Substitutions in a nanobody against a gene transfer agent family protein

The target was a gene transfer agent family protein from Alphaproteobacteria.

Target sequence: MSKGNELCNPARGEVAITLQGRRHVLCPSFAALAAAEAEGKPILALVEEAAEGRTRLSDIAHLFHFCLVADGKERRLTPAELGEAILKSGLAEALAAYRRLLEAALCGDRKEADGG

Starting nanobody, numbered sequentially along the chain: QVQLQESGGGLVQAGGSLRLSCAASGTIFRIVLMGWYRQAPGKEREFVATINRNLNAFYADSVKGRFTISRDNAKNTVYLQMNSLKPEDTAVYYCAVVEMGPGGISSARVYWGQGTQVTVSS

Co-folded model of the target and the binder:
């Protein structure tokens, strides 16, 4: 299967983003969301704010920190480093990736099929 | 709008069991996440357990092995089986539900139940 830093696995809800010319893979697990909640804003608050268009850069950077998939050789970027990288690379792509991460984590699968 | 109906709280001795239920009704597009949170007197509301539409569950460390969350998608109902209860589990337990409409996260809404008291005596 693909390595985490080179290919996305859409079936697992992985999202690719490019920050300052480097490609990163984000994986939205409940464990990552729970870890983010323990050190920051409640998951439900993140959902409400995203739905109302009130997502902050700090919330994006914080969630990305916990969802980053290690490439084996690079240390995990801190939220501060991610915030700076997002600003330099463009907020619009980061916001879109953040929204996809939340949706994937809440829905479980990339394509919804149960009961529906 | 989604309405939540909770049941199953009460008074139980330490070591005992309770089963909480929360049924969602009303105008529902798609409930993507259901869960339980709790709030003890003088403390902030804390996460207990969640379960998504694919029945993947996640638990707070303090309840793992003792509590089991489950969900009936056809009935839009979530359950929390609480075994081996301890006095530290005493709290108001809140059902929470995330509904996601056709617009994705932009159409997400969070609903909270009124809460049900669980009291565990020693």
């Amino acid at each position: 299967m693909s390595k985490g830093n080179e290919l996305c696995n859409p079936a697992r809800g992985e999202v690719a983003i490019t920050l300052q010319g480097r490609r990163h893979v984000l994986c939205p697990s409940f464990a990552a969301l729970a870890a983010a909640e323990a050190e920051g804003k409640p998951i439900l608050a993140l959902v409400e704010e995203a739905a109302e268009g009130r997502t902050r850069l700090s919330d994006i950077a914080h969630l990305f920190h916990f969802c980053l998939v290690a490439d084996g050789k690079e240390r995990r970027l801190t939220p501060a480093e991610l915030g700076e990288a997002i600003l330099k690379s463009g907020l619009a792509e980061a916001l879109a990736a953040y929204r996809r991460l939340l949706e994937a984590a809440l829905c479980g699968d990339r394509k919804e099929a149960d009961g529906g | 709008q989604v309405q939540l109906q909770e049941s199953g709280g009460g008074l139980v001795q330490a070591g005992g069991s309770l089963r909480l239920s929360c049924a969602a009704s009303g105008t529902i597009f798609r409930i993507v996440l259901m869960g339980w949170y709790r709030q003890a007197p003088g403390k902030e509301r804390e996460f207990v357990a969640t379960i998504n539409r694919n029945l993947n569950a996640f638990y707070a460390d303090s309840v793992k092995g003792r509590f089991t969350i489950s969900r009936d998608n056809a009935k839009n109902t979530v359950y929390l089986q609480m075994n081996s209860l301890k006095p530290e589990d005493t709290a108001v337990y809140y059902c929470a539900v995330v509904e996601m409409g056709p617009g994705g996260i932009s159409s997400a809404r969070v609903y909270w139940g009124q809460g049900t008291q669980v009291t565990v005596s020693s």

All structures and binding effects described here were computational predictions, not experimental measurements.

The first trial changed nanobody Arg53 to Asn and Val98 to Ile. The modelled interface was about as stable as that of the parent, the best design so far. In CDR2, Arg53 had rested against target Glu112, whereas Asn only grazed target Leu106. In CDR3, the larger Ile98 kept its contact with Leu106 and also reached target Leu44 and Val47, while framework Phe47 met target Glu37. Gains and losses may have cancelled, and the parent was retained.

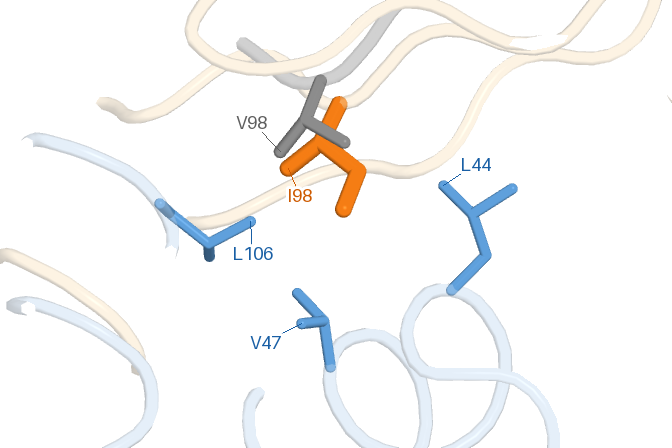
Val98 to Ile near target Leu44, Val47 and Leu106, with the old side chain gray, the new one orange and target residues blue. Only one of the repeated predictions is pictured each time, with dashes for its possible hydrogen bonds; some don't hold up in repeat predictions, and the text doesn't count them.

Taken on its own, Val110 to Ile was predicted to be binding-neutral. This CDR3 residue lay against target Leu44 and Glu48 both before and after. The extra carbon found no new partner, and the substitution was not kept.

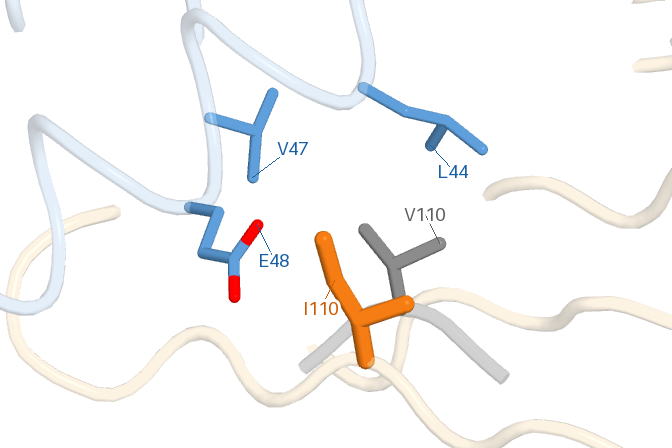
Val110 to Ile near target Leu44, Val47 and Glu48.

Introducing Val110 to Thr gave looser predicted binding, and the complex could not be modelled reliably. Thr resembles Val in shape but replaces a methyl with a hydroxyl, which probably suited the nonpolar surface of target Leu44 poorly. Val stayed.

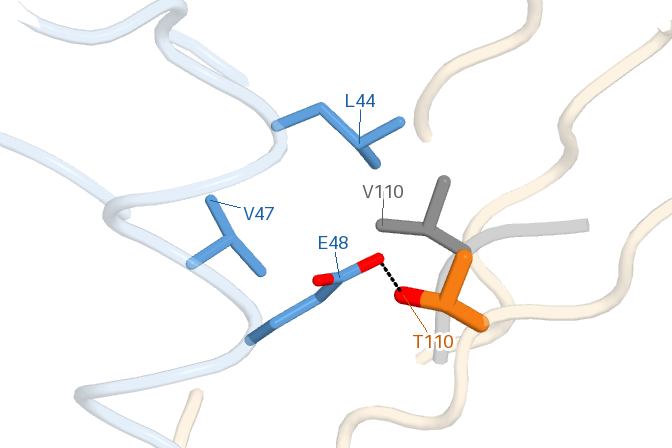
Val110 to Thr near target Leu44, Val47 and Glu48.

After Ser106 to Val in CDR3, the modelled interface was about as stable as before. Ser had hydrogen-bonded to target Arg99, and Val leaned against the same residue. Packing apparently compensated for the bond, and the parent was unchanged.

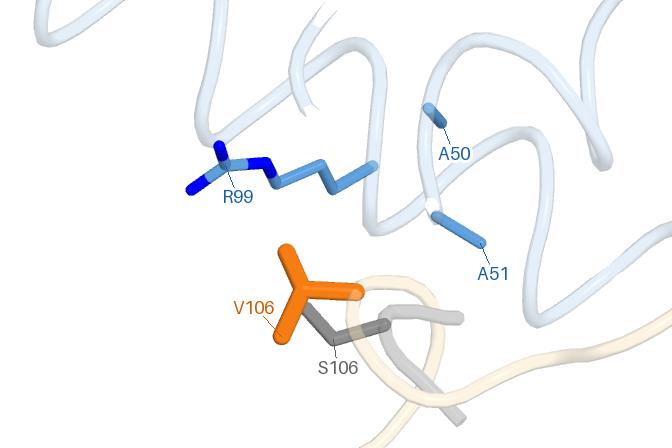
Ser106 to Val near target Ala50, Ala51 and Arg99.

Together, Ile105 to Leu and Val110 to Ala in CDR3 appeared binding-neutral in the prediction. Ile105 had contacted target Arg99 and Glu103, with a backbone hydrogen bond to the latter. Leu lost Glu103 and lay against target Ala50, Arg99 and Leu102, while Ala110 kept Leu44 and Glu48. Elsewhere, nanobody Leu33 reached target Ile43, and nanobody Tyr37 hydrogen-bonded to target Glu37, which Phe47 also touched. These additions may have offset the loss. Neither substitution was kept.

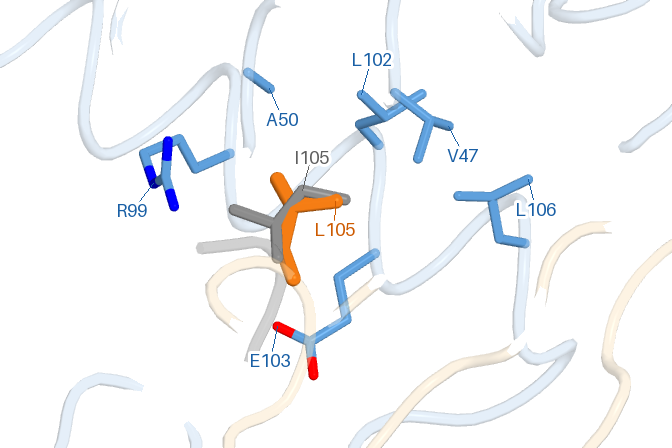
Ile105 to Leu near target Val47, Ala50, Arg99, Leu102, Glu103 and Leu106.

With Val32 to Arg and Ala108 to Gly, predicted binding was much looser, and no dependable arrangement emerged. Val32 in CDR1 had covered target Leu106 and Cys107, an awkward setting for a long, charged side chain. Ala108 had only brushed target Val47 and Ala51, but Gly could have made CDR3 more flexible. Either might have been responsible, and both were discarded.

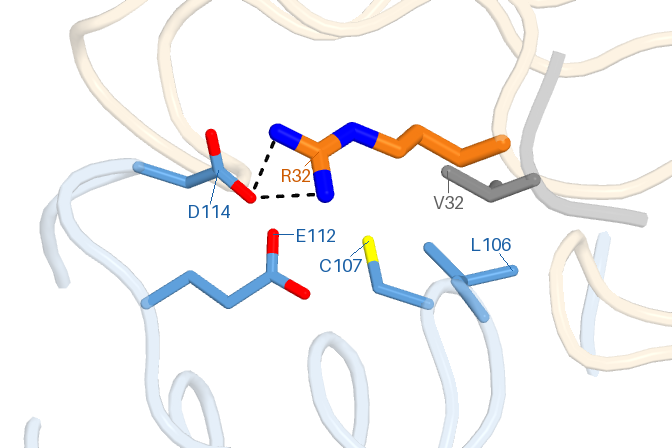
Val32 to Arg near target Leu106, Cys107, Glu112 and Asp114.

The interface after Ile105 to Lys was predicted to be far less stable, with the nanobody's placement uncertain. Although target Glu103 offered an opposite charge, Ile105 had also lain against the positive Arg99. Repulsion and the loss of branched hydrophobic packing were plausible causes. Ile was retained.

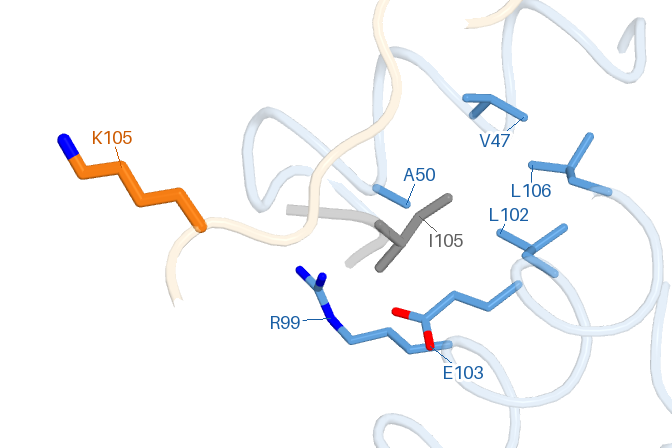
Ile105 to Lys, overlaid on the parent's pose, near target Val47, Ala50, Arg99, Leu102, Glu103 and Leu106.

By itself, Asn52 to Thr in CDR2 was predicted to favor binding. Asn had skimmed target Leu106, Cys107 and Gly108, whereas Thr settled against Cys107. Its compact, branched side chain may have fitted this helix end better. The gain came even though nanobody Met100 lost target Leu106 and nanobody Ser106 lost its bond to Arg99. This variant became the parent.

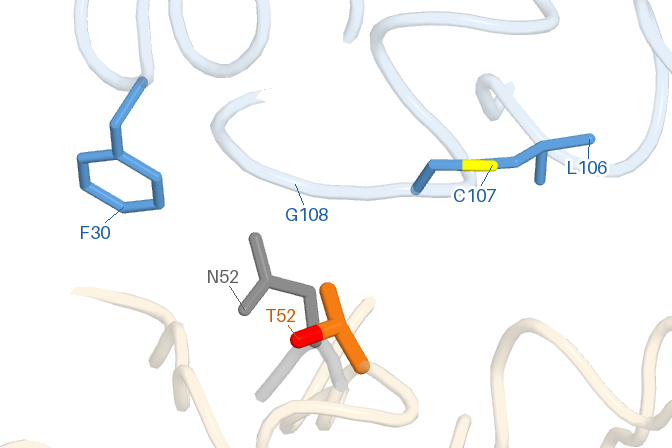
Asn52 to Thr near target Phe30, Leu106, Cys107 and Gly108.

Introducing Ile105 to Leu and Val110 to Ala into this parent gave much looser predicted binding and no trustworthy model of the complex. Here Ile105 had nestled among target Val47, Arg99, Leu102 and Glu103, with its backbone bond intact, and Val110 had touched Glu48. The same pair had been tolerated before Thr52, so CDR3 may have come to depend more on its exact fit. The pair was dropped.

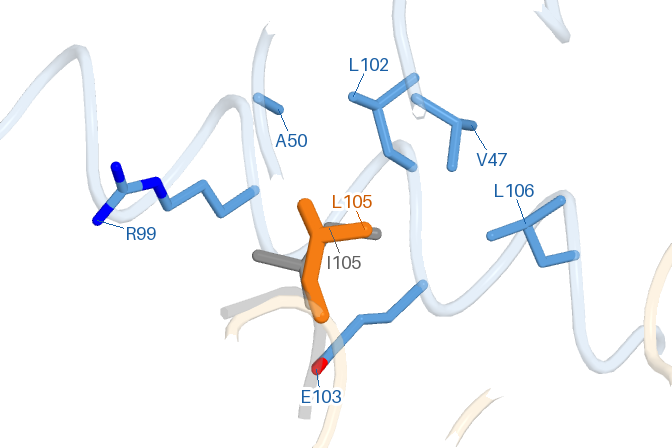
Ile105 to Leu near target Val47, Ala50, Arg99, Leu102, Glu103 and Leu106.

After Phe58 to Leu and Ser106 to Trp, the interface was predicted to be less stable, and its geometry was unresolved. Leu removed the CDR2 aromatic ring that had met target Phe30. Trp added bulk where Ser had lightly touched target Ala51 and Arg99. Lost ring packing or crowding could explain the result, and neither substitution was adopted.

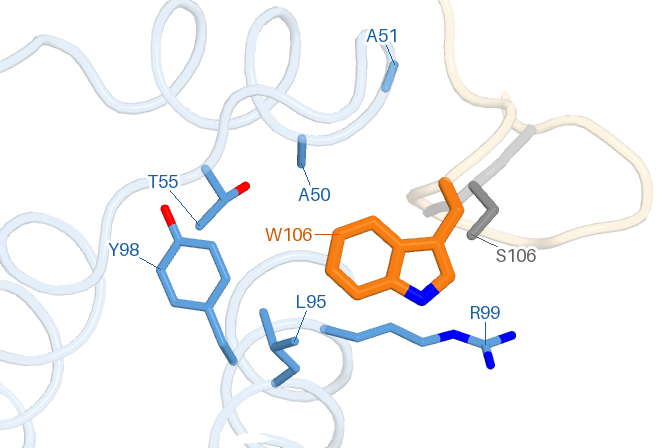
Ser106 to Trp near target Ala50, Ala51, Thr55, Leu95, Tyr98 and Arg99.

Alone, Ser106 to Ala was computed to be binding-neutral. Ser had only grazed target Ala51 and Arg99, and Ala still grazed Ala51. As with Val earlier, the hydroxyl seemed dispensable. The parent stood.

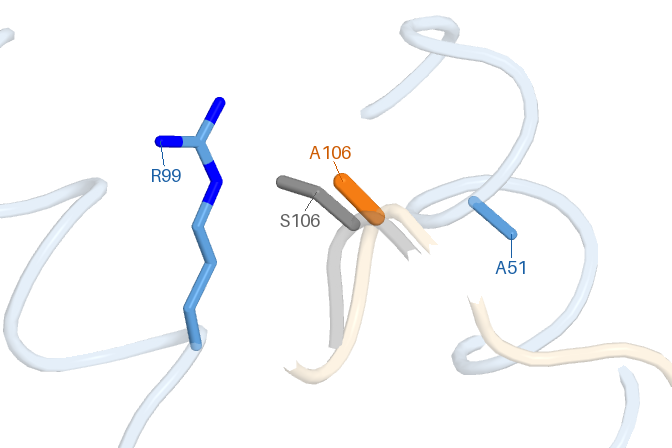
Ser106 to Ala near target Ala51 and Arg99.

With Asn54 to Tyr and Val98 to Trp, predicted binding was much looser, and the nanobody had no well-defined position. Asn54 in CDR2 had made glancing contact with target Cys107, Asp109 and Lys111, while Val98 had sat against target Leu44 and Leu106. Either large ring might have crowded its site, and both were rejected.

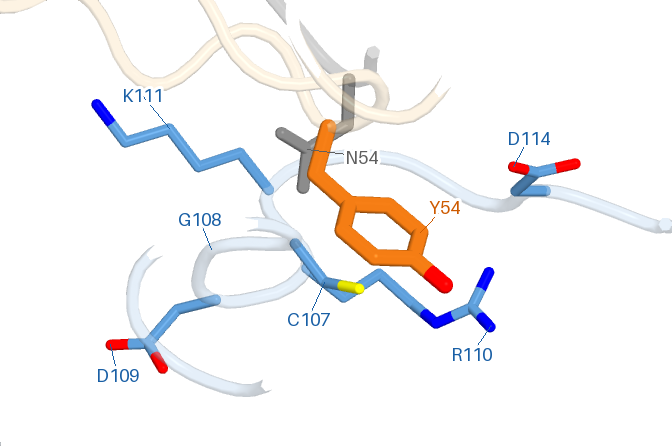
Asn54 to Tyr near target Cys107, Gly108, Asp109, Arg110, Lys111 and Asp114.

The modelled interface after Arg53 to Ile and Phe58 to Tyr was more stable. Arg53 had no lasting partner in this parent, and Ile just reached target Cys107. Tyr58 preserved the aromatic contact with target Phe30. Nearby, nanobody Thr52 and Asn54 gained hydrogen bonds to the Cys107 backbone, and Asn56 met target Gly108, suggesting that CDR2 as a whole was better seated. Both substitutions were carried forward.

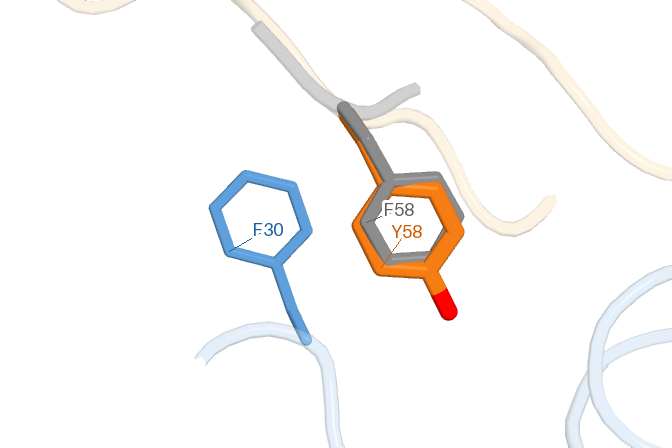
Phe58 to Tyr near target Phe30.

Taken together, Leu33 to Phe and Gly103 to Ala were predicted to favor binding. In CDR1, Leu33 had contacted target Leu106, and the larger Phe bridged Leu44 and Leu106, although nanobody Val32 lost Leu106. Nanobody residue 103 had no persistent target contact in either form, but Ala may have stiffened CDR3. Their contributions could not be separated, and both entered the parent.

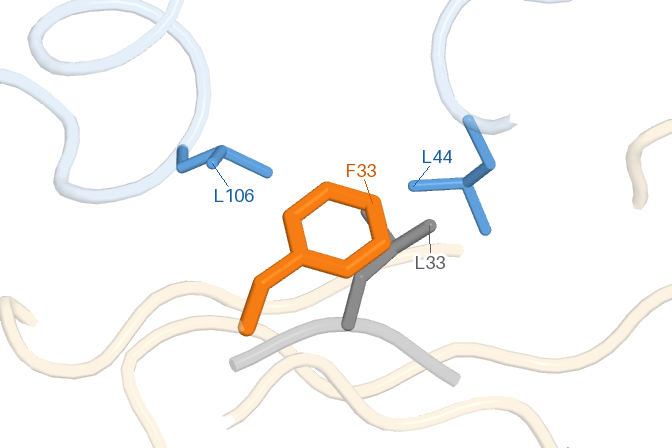
Leu33 to Phe near target Leu44 and Leu106.

Introducing Tyr58 to Phe and Met100 to Ile gave looser predicted binding. Phe58 still met target Phe30, and Ile100 added target Leu106 to the Glu103 contact that Met had made. However, nanobody Ile105 lost both its packing and its backbone bond to Glu103, and Ser106 lost the bond to Arg99 that it had regained in this parent. Branching at position 100 may have shifted CDR3, though the missing Tyr hydroxyl could also have mattered. Neither was kept.

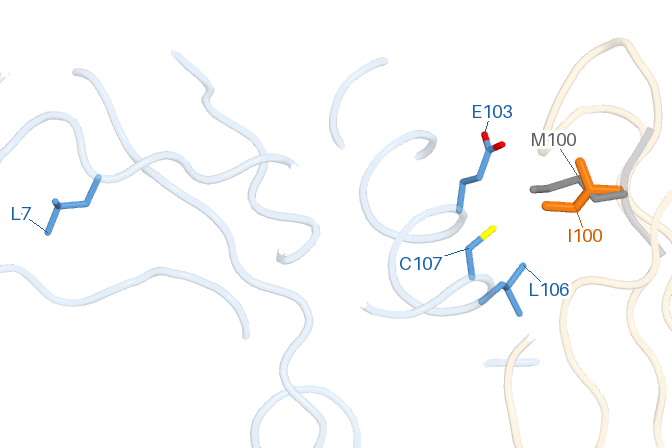
Met100 to Ile near target Leu7, Glu103, Leu106 and Cys107.

After Ile105 to Tyr and Val110 to Ile, the interface was predicted to be far less stable, and no reliable complex was obtained. Tyr may have been too large for the space among target Val47, Arg99, Leu102 and Glu103. Ile110, replacing a Val that touched Glu48, had been neutral in the starting design, but was not tested alone here. The parent was retained.

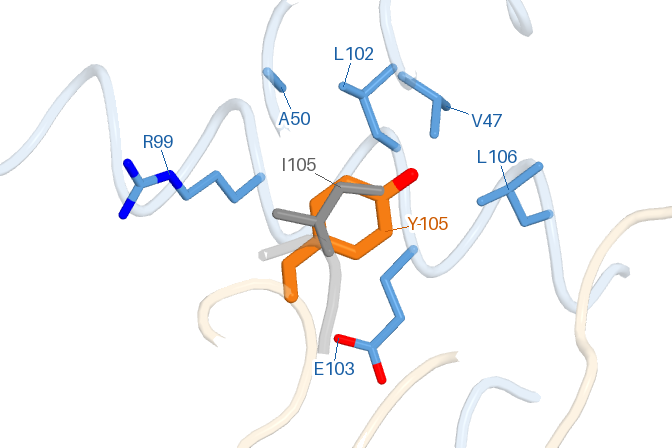
Ile105 to Tyr near target Val47, Ala50, Arg99, Leu102, Glu103 and Leu106.

The best design carried Leu33 to Phe, Asn52 to Thr, Arg53 to Ile, Phe58 to Tyr and Gly103 to Ala. Its interface was modelled with confidence, and its predicted binding was far better than that of the starting nanobody.

Final sequence: QVQLQESGGGLVQAGGSLRLSCAASGTIFRIVFMGWYRQAPGKEREFVATITINLNAYYADSVKGRFTISRDNAKNTVYLQMNSLKPEDTAVYYCAVVEMGPAGISSARVYWGQGTQVTVSS

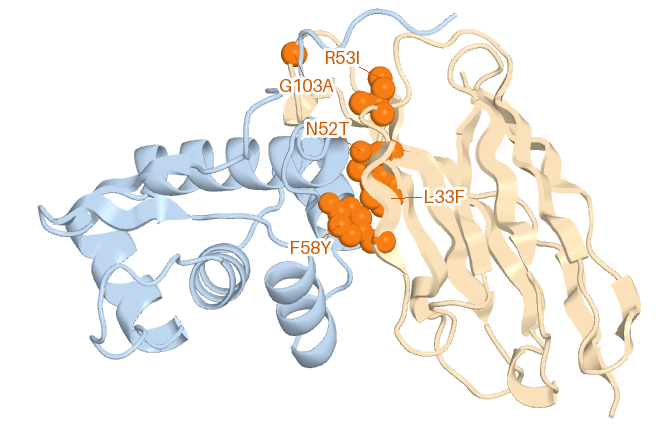
The whole final complex, with the target pale blue, the nanobody pale orange and side chains differing from the start as orange spheres.

The predictions favored hydrophobic cover over the target's helices. Nanobody Phe33, Tyr37, Val98 and Trp112 covered target Leu44 and Leu106, Val32 met Cys107, and the aromatic Phe47 and Tyr58 met target Phe30. In CDR3, they favored Ile105 among target Val47, Arg99, Leu102 and Glu103, with its backbone bond to Glu103 preserved and Met100 alongside. A small nonpolar residue suited nanobody position 110, beside target Glu48, while position 106 tolerated Ser, Ala or Val.

At the helix end and the following loop, the favored design used compact polar side chains. Nanobody Thr52, Asn54 and Asn56 hydrogen-bonded to the target backbone from Cys107 to Asp109, and the Leu55 backbone bonded to target Lys111.

The predictions argued against Lys at nanobody position 105 and Thr at 110. Arg32, Leu58, Ile100 and large rings at 54, 98, 105 or 106 also warranted caution, although each was tested only with another substitution. Even conservative changes in CDR3 that were tolerated in one parent could be disfavored in the next.